A loop arginine of NrdH-redoxin, a small redox protein from Bacillota, sat against three light-chain side chains of the starting antibody Fv. All structures and binding outcomes described here were computational predictions, not experimental measurements.

Target: MAHKVEVYVQPGCADCRQAEEFLRELGIPFESYDVTADPEAYDRLVNRYESRVTATVVIDGQVFRGFGRNREAIARALQD

Starting Fv: VH: DVQLKQSGPGLVQPSQSLSITCTVSGFSLTDYDVHWVRQSPGKGLEWLGVIDLYGETYYNAAFISRLTISKDNSKSQVFFKMNSLQANDTGIYYCGREDYVDLEAYWGQGTSVTVSS VL: DIQMTQTTSSLSASLGDRVTISCRASQDILDFLNWYQQKPDGTVKLLIYYADDLISGVPSRFSGSGSGTDYSLTISNLEQEDIATYFCQQGFGYPYTFGGGTKLEIK

Predicted complex (target, then binder):
Amino acid sequence: MAHKVEVYVQPGCADCRQAEEFLRELGIPFESYDVTADPEAYDRLVNRYESRVTATVVIDGQVFRGFGRNREAIARALQD
Amino acid sequence: DVQLKQSGPGLVQPSQSLSITCTVSGFSLTDYDVHWVRQSPGKGLEWLGVIDLYGETYYNAAFISRLTISKDNSKSQVFFKMNSLQANDTGIYYCGREDYVDLEAYWGQGTSVTVSS
Amino acid sequence: DIQMTQTTSSLSASLGDRVTISCRASQDILDFLNWYQQKPDGTVKLLIYYADDLISGVPSRFSGSGSGTDYSLTISNLEQEDIATYFCQQGFGYPYTFGGGTKLEIK
Repeated sequence: MAHKVEVYVQPGCADCRQAEEFLRELGIPFESYDVTADPEAYDRLVNRYESRVTATVVIDGQVFRGFGRNREAIARALQD
Repeated sequence: DVQLKQSGPGLVQPSQSLSITCTVSGFSLTDYDVHWVRQSPGKGLEWLGVIDLYGETYYNAAFISRLTISKDNSKSQVFFKMNSLQANDTGIYYCGREDYVDLEAYWGQGTSVTVSS
Repeated sequence: DIQMTQTTSSLSASLGDRVTISCRASQDILDFLNWYQQKPDGTVKLLIYYADDLISGVPSRFSGSGSGTDYSLTISNLEQEDIATYFCQQGFGYPYTFGGGTKLEIK
């Protein structure tokens, strides 16, 4: 099953690095958005997804605020 | 209930080391970063460093040569060690956990440190 | 490093007043701005995350505003328990940095 996966990140964020590595290791395609450089991505994070946290992972519209503490839930969502 | 409890000596001789243990309850150290901040007379609040949920550390450059932060996830303990204390290191030292998702913040009771001349 | 400036170091006001404390960052910090309260007894408490998000349990008379490089903390209907020093802190990037503080006194 192909998923639409977005990751919202910022420079120097260990959780962001871990999220991207996790997805790469699983071979999951994803879009990565640097919220400090991309005003439209920042707006989506805050206003569409109601998050102020990096990493935020969005899978088919389901929002996970933080990667490390949601790792198991994210893995389950990708198995669907 | 989330709590952070600090232990460690309050009086330190010049050139000696400060060690503080922050024991946490109500959350896992694998889920949250723990920050260290101090308040000193004349300098206000200073961020000293952080250990993140993955165990990576980041330090204020002014302290990086003499500060080590570590943790033991299984014991729910975060360790703060600062070497070569001087009089201007006198202050109150705090460990803290913030949660931007639930808009919560929790801090230890503080460790009052006096470096006698 | 990102410098945080609070040009007002102390401020006197009367009970019931509306008080505004200012903070300026040396660069755009994209609303990654927190406000801390330090009571005279040394107790430190986070009031505001992310420029304008109130922490659970903080009275609604506290509010935050601003964007880019300029931020403010407002206390409406000032109460005796609000005697404290207020610090802004940027959380945009490490090392995190604090402003110099604004000491609030009640006359």

Numbering is sequential along each chain, and residues not marked heavy or light belong to the target. The arginine, Arg52, met light Tyr50, Asp52 and Asp53. Nearby, light Leu30 and Asp31 engaged Tyr42, while light Phe92 reached Gln10 and Thr36. Heavy Asp31, Tyr32, Asp99 and Val101 surrounded a second loop arginine, Arg69, and heavy Tyr54 lay on helical Ala14, Asp15 and Gln18. This design was the first incumbent, and each candidate was built from and compared with the incumbent of the time.

Heavy D31G + Y32L + light L30T was strongly disfavored by the calculation. The CDR-H1 pair had flanked Arg69, with the tyrosine hydrogen-bonding to it, and light Leu30 had rested on Thr36. The candidate could not be placed reliably, so its contacts offered no explanation.

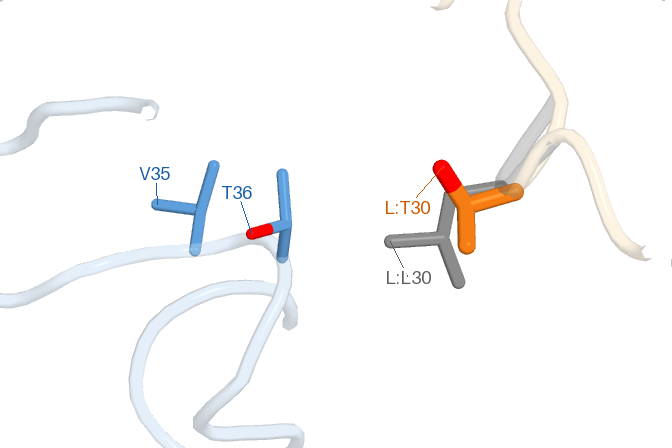
Light L30T, laid onto the earlier pose near target Val35 and Thr36, with the old side chain gray, the new one orange and target residues blue. The close-ups each come from a single predicted structure, whose polar contacts are dashed; the text counts only contacts that most of the models share.

Heavy Y58N + light Y50F came out ahead in the prediction and became the incumbent. In CDR-L2, light Tyr50 had lain against Arg52, whereas phenylalanine also reached Tyr42 and Val46. Removing the hydroxyl plausibly let the ring settle against these largely nonpolar neighbors. Heavy Tyr58 had only grazed Gly12 and Ala14, and its replacement made no lasting contact, but the two mutations were not tested separately.

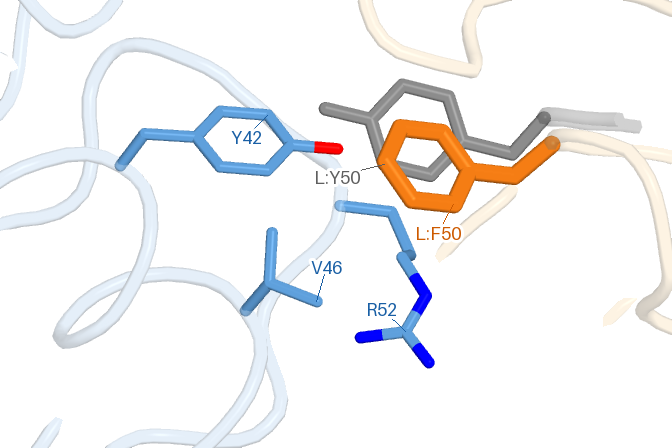
Light Y50F beside target Tyr42, Val46 and Arg52.

With heavy D99L + light Y49R, computed binding went down sharply. Leucine in CDR-H3 gave up the salt bridge to Arg69, although heavy Asp102 formed one instead. The new framework arginine brushed Arg52, bringing like charges together, which may have added to the cost.

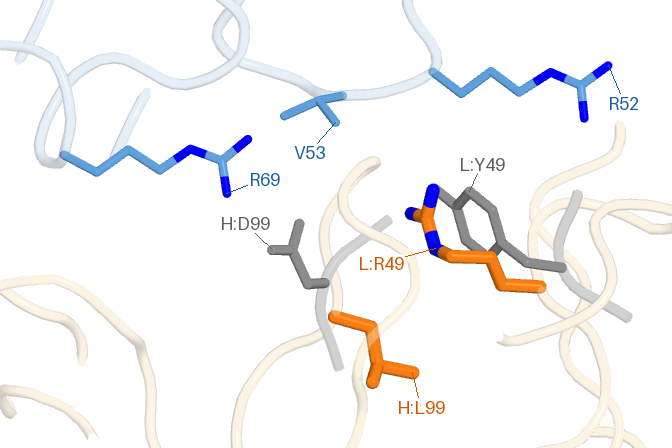
Light Y49R and heavy D99L with target Arg52, Val53 and Arg69.

Heavy D31S + L53S + light F50Y was predicted to be very damaging. Neither serine kept its predecessor's contact, with Arg69 and Gly68 respectively, and heavy Tyr54 lost its hydrogen bond to the Gly68 backbone. Light Tyr50 hydrogen-bonded to Tyr42 but no longer packed against it or Val46.

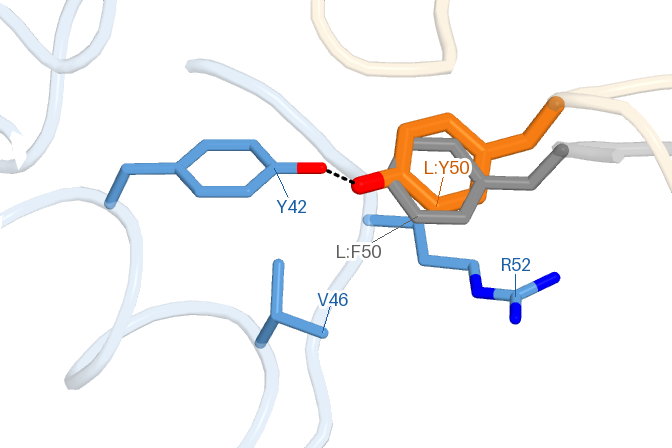
Light F50Y near target Tyr42, Val46 and Arg52.

Heavy E98D + light F50Y was expected to reduce affinity, though less severely. Neither acid at heavy 98 held a contact with the target. The tyrosine again left Val46 and hydrogen-bonded to Tyr42, while light Asp31 lost its own bond to that residue. The hydroxyl thus seemed to trade one polar contact for another at the expense of nonpolar packing, although an indirect effect of heavy E98D remained possible.

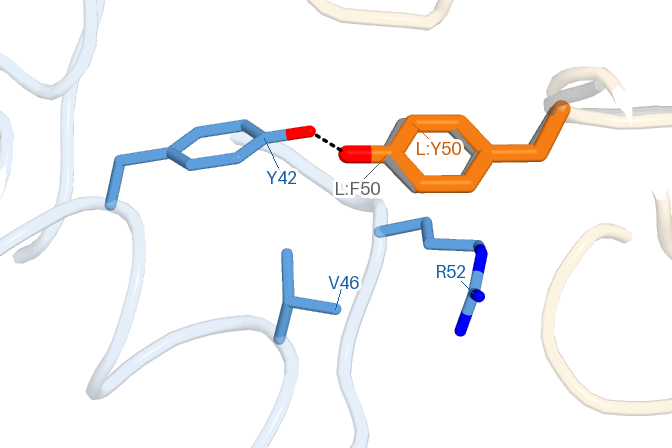
Light F50Y with target Tyr42, Val46 and Arg52.

Heavy Y54E + light F50V + D53T fell far behind in the prediction, and the pose moved. In CDR-H2, glutamate retained only Gln18 from the tyrosine's contacts, losing Ala14, Asp15 and Gly68. Light Val50 stayed on Arg52 but fell short of Tyr42 and Val46, and light Thr53 could not replace the salt bridge to Arg52.

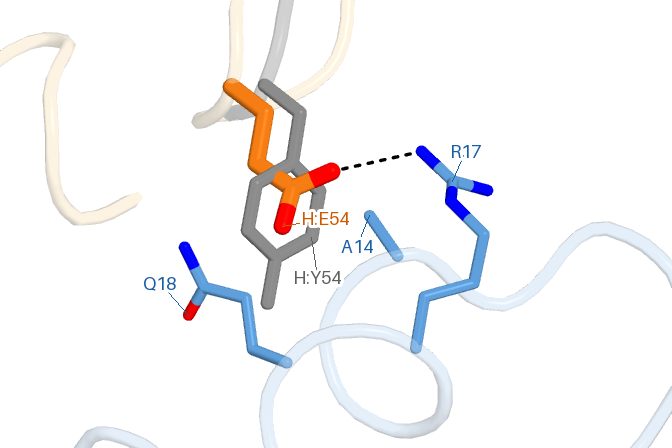
Heavy Y54E near target Ala14, Arg17 and Gln18, with the old binder laid onto the new pose.

The calculation heavily disfavored light F50Q + D53L. Glutamine hydrogen-bonded to the Arg52 backbone but abandoned Tyr42 and Val46, and leucine touched Arg52 without pairing with its charge. The added hydrogen bonding apparently did not repay the loss of a ring and a salt bridge.

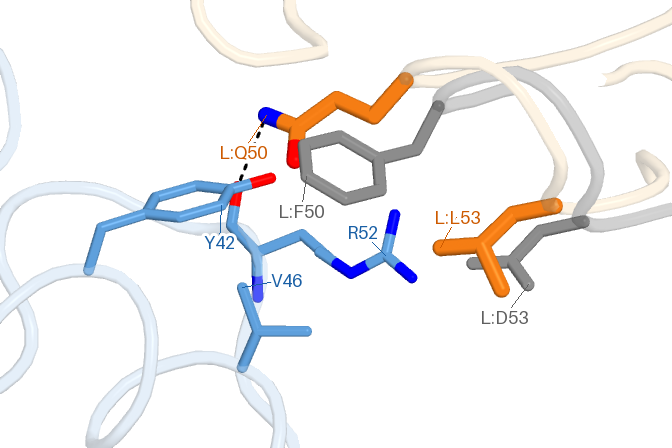
Light F50Q and D53L near target Tyr42, Val46 and Arg52.

For heavy D31K + Y54N + light F50Y, computed binding dropped steeply. No dependable pose emerged. Placing lysine near Arg69 and removing the ring that covered Ala14, Asp15 and Gln18 were both plausible liabilities, as was restoring the hydroxyl at light 50.

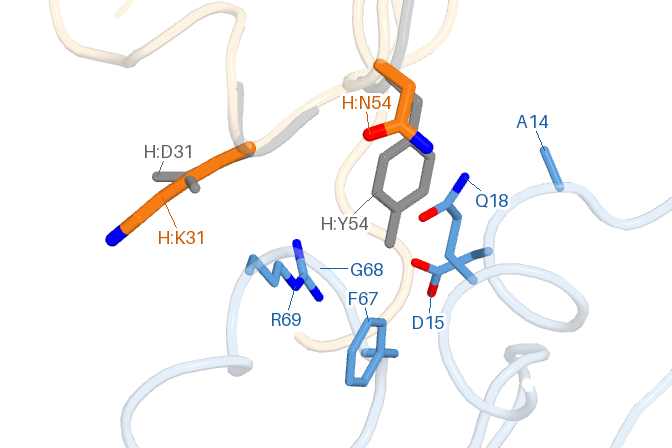
Heavy Y54N and D31K, laid onto the earlier pose near target Ala14, Asp15, Gln18, Phe67, Gly68 and Arg69.

Light D31I + F32N + D53W was expected to reduce affinity greatly. In CDR-L1, isoleucine replaced a hydrogen bond to Tyr42 with packing on Tyr42 and Arg52, and asparagine lost the faint contacts with Gln10 and Arg52. Tryptophan lay against Glu50 and Arg52 in place of a salt bridge. Light Phe50, although unchanged, lost Tyr42 and Val46, suggesting that its fit depended on its neighbors.

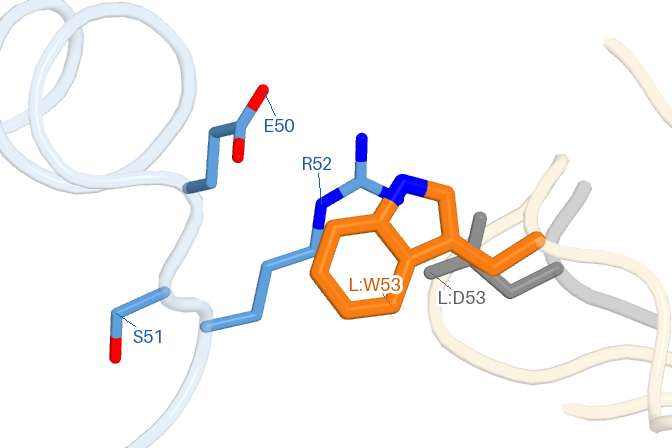
Light D53W beside target Glu50, Ser51 and Arg52.

Heavy L53H + V101E + light F92A came out far behind in the prediction. Histidine exchanged Gly68 for a hydrogen bond to Asp15. Heavy Glu101 formed a salt bridge with Arg69 and stayed on Arg65, but lost the valine's contact with Val53. In CDR-L3, alanine kept the backbone bond to Gln10 but left Thr36. The new polar contacts may have been worth less than the lost packing.

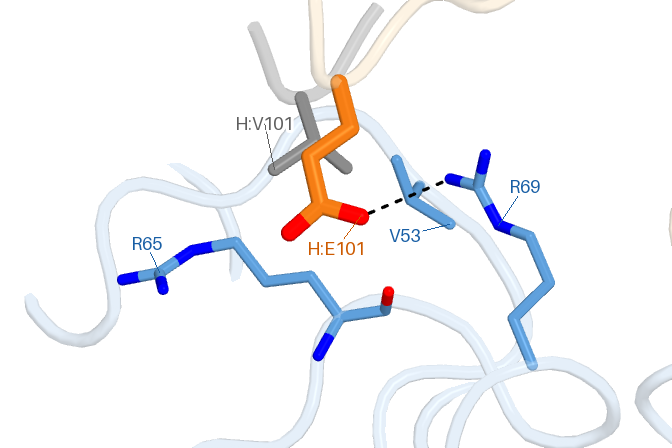
Heavy V101E with target Val53, Arg65 and Arg69.

Heavy Y54I + Y100S + light D53N was predicted to be highly damaging. The pose changed, and isoleucine merely skimmed Arg17 and Gln18, without the tyrosine's hydrogen bonds. Heavy Ser100 hardly reached Val53, on which the tyrosine had rested. Light Asn53, similar to aspartate in shape but neutral, gave up the Arg52 salt bridge.

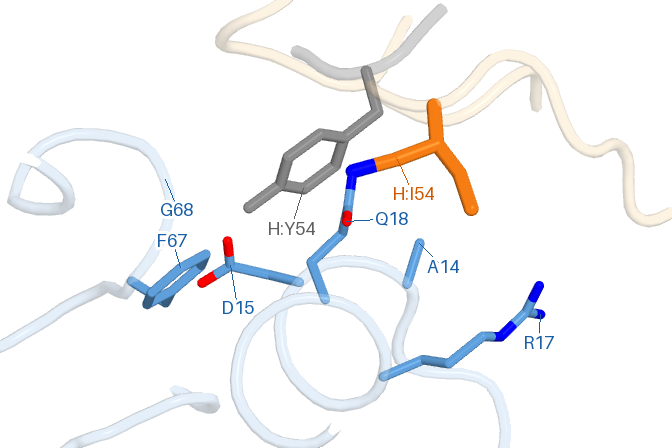
Heavy Y54I near target Ala14, Asp15, Arg17, Gln18, Phe67 and Gly68.

Computed binding went down markedly with light F32I + Y49D + F92W. Light Ile32 lost its predecessor's faint contacts, and light Asp49 only brushed Arg52 despite their complementary charges. Tryptophan stayed on Thr36 but lost the backbone bond to Gln10. Light Leu30 and Asp31 also lost contacts with Thr36 and Tyr42, possibly because the reshaped side chains disturbed the adjoining loops.

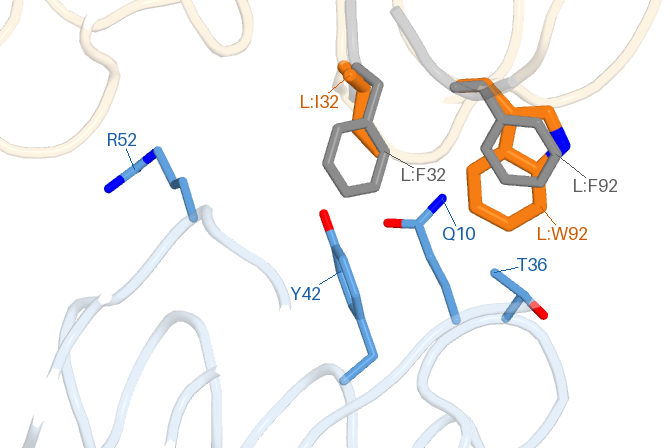
Light F92W and F32I near target Gln10, Thr36, Tyr42 and Arg52.

Heavy L53G + N58M + light Y94I was favored by the calculation and replaced the incumbent. Heavy Met58 and light Ile94 both packed on Gly12, where their predecessors had made no stable contact. Glycine has no side chain, so nonpolar groups can approach its backbone closely. Heavy Gly53 gave up Gly68, and in a shifted pose heavy Tyr54 left Asp15, while heavy Asp52 and Asp102 gained salt bridges to Arg17 and Arg69. The gain could not be assigned to one mutation.

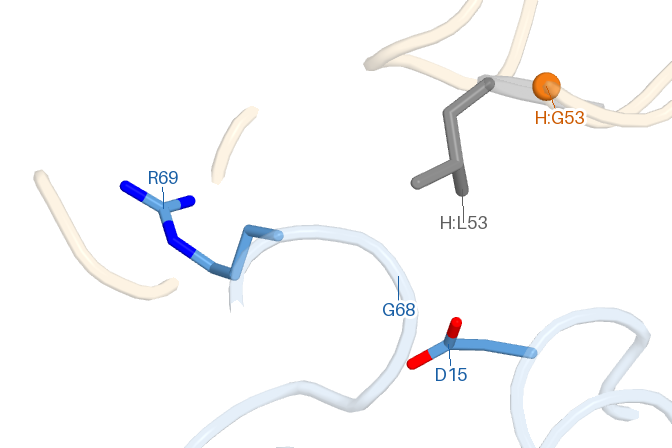
Heavy L53G near target Asp15, Gly68 and Arg69.

Light F50Q + D52Q was strongly disfavored by the calculation. Light Gln50 again bonded to the Arg52 backbone while losing Tyr42, and light Gln52 reduced a salt bridge with Arg52 to a glancing contact. As before, neutral amides seemed poor substitutes for a ring and an acid around this arginine.

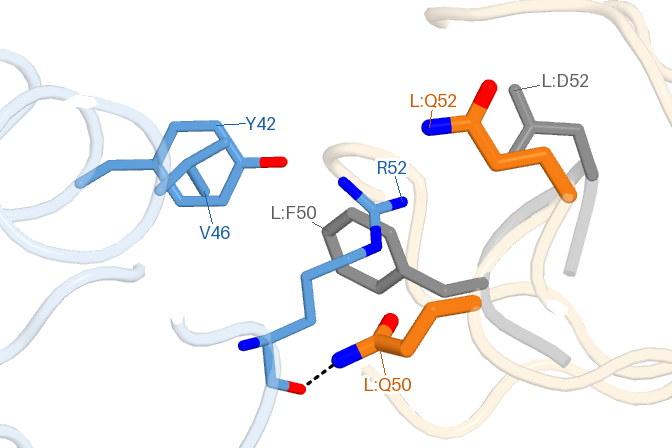
Light F50Q and D52Q near target Tyr42, Val46 and Arg52.

Heavy D33Q + Y100S was expected to enhance affinity and became the incumbent. In CDR-H1, heavy Asp33 had made no stable contact, whereas the longer, neutral glutamine packed on Ala14 and Asp15 and hydrogen-bonded to Asp15 and Gln18. It may also have relieved repulsion from Asp15. Heavy Ser100 packed on Val53, which the tyrosine had by then only grazed, and bonded to the Thr54 backbone. Heavy Asp31 gained a salt bridge to Arg71 as heavy Asp99 lost its bridge to Arg69. Heavy Y100S had also appeared in a much weaker prediction, so its value probably depended on the pose or the accompanying mutations.

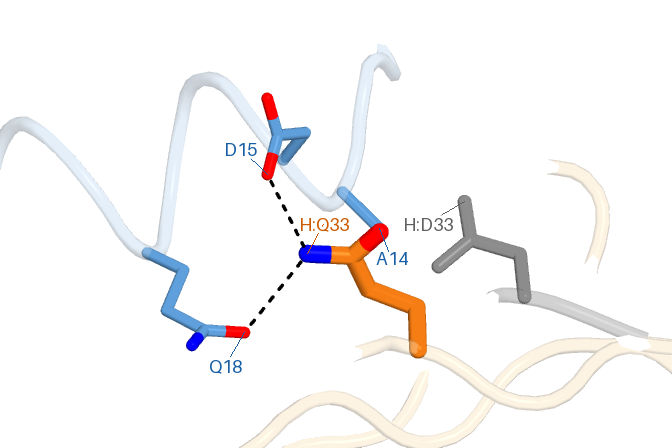
Heavy D33Q beside target Ala14, Asp15 and Gln18.

This candidate was the best overall, far ahead of the start in the prediction and with a confidently modelled interface. It carried heavy D33Q + L53G + Y58M + Y100S and light Y50F + Y94I.

Final Fv: VH: DVQLKQSGPGLVQPSQSLSITCTVSGFSLTDYQVHWVRQSPGKGLEWLGVIDGYGETMYNAAFISRLTISKDNSKSQVFFKMNSLQANDTGIYYCGREDSVDLEAYWGQGTSVTVSS VL: DIQMTQTTSSLSASLGDRVTISCRASQDILDFLNWYQQKPDGTVKLLIYFADDLISGVPSRFSGSGSGTDYSLTISNLEQEDIATYFCQQGFGIPYTFGGGTKLEIK

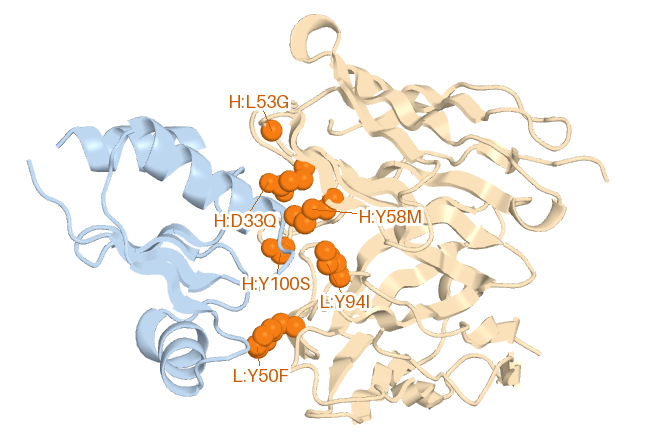
The final complex, with the target pale blue, the binder pale orange and side chains that differ from the start as orange spheres.

Although no mutation was tested alone, the predictions favored phenylalanine at light 50 against Tyr42, Val46 and Arg52, with aspartates at light 52 and 53 pairing with that arginine. They favored nonpolar side chains at heavy 58 and light 94 over Gly12, and light Leu30, Phe32 and Phe92 around Gln10, Thr36 and Tyr42. Along the helix bearing Asp15 and Gln18, they favored glutamine at heavy 33, glycine at heavy 53 and tyrosine at heavy 54, whose ring finally lay on Gln18, Glu21, Phe22 and Glu25. Acids at heavy 31 and 52 matched Arg71 and Arg17, while a small hydrogen-bonding residue at heavy 100 and valine at heavy 101 covered Val53. The changes to avoid, by the same predictions, were replacing the rings at light 50 or heavy 54, neutralizing the acids around Arg52, adding positive charge near the target's arginines, and trading nonpolar packing for an isolated polar contact.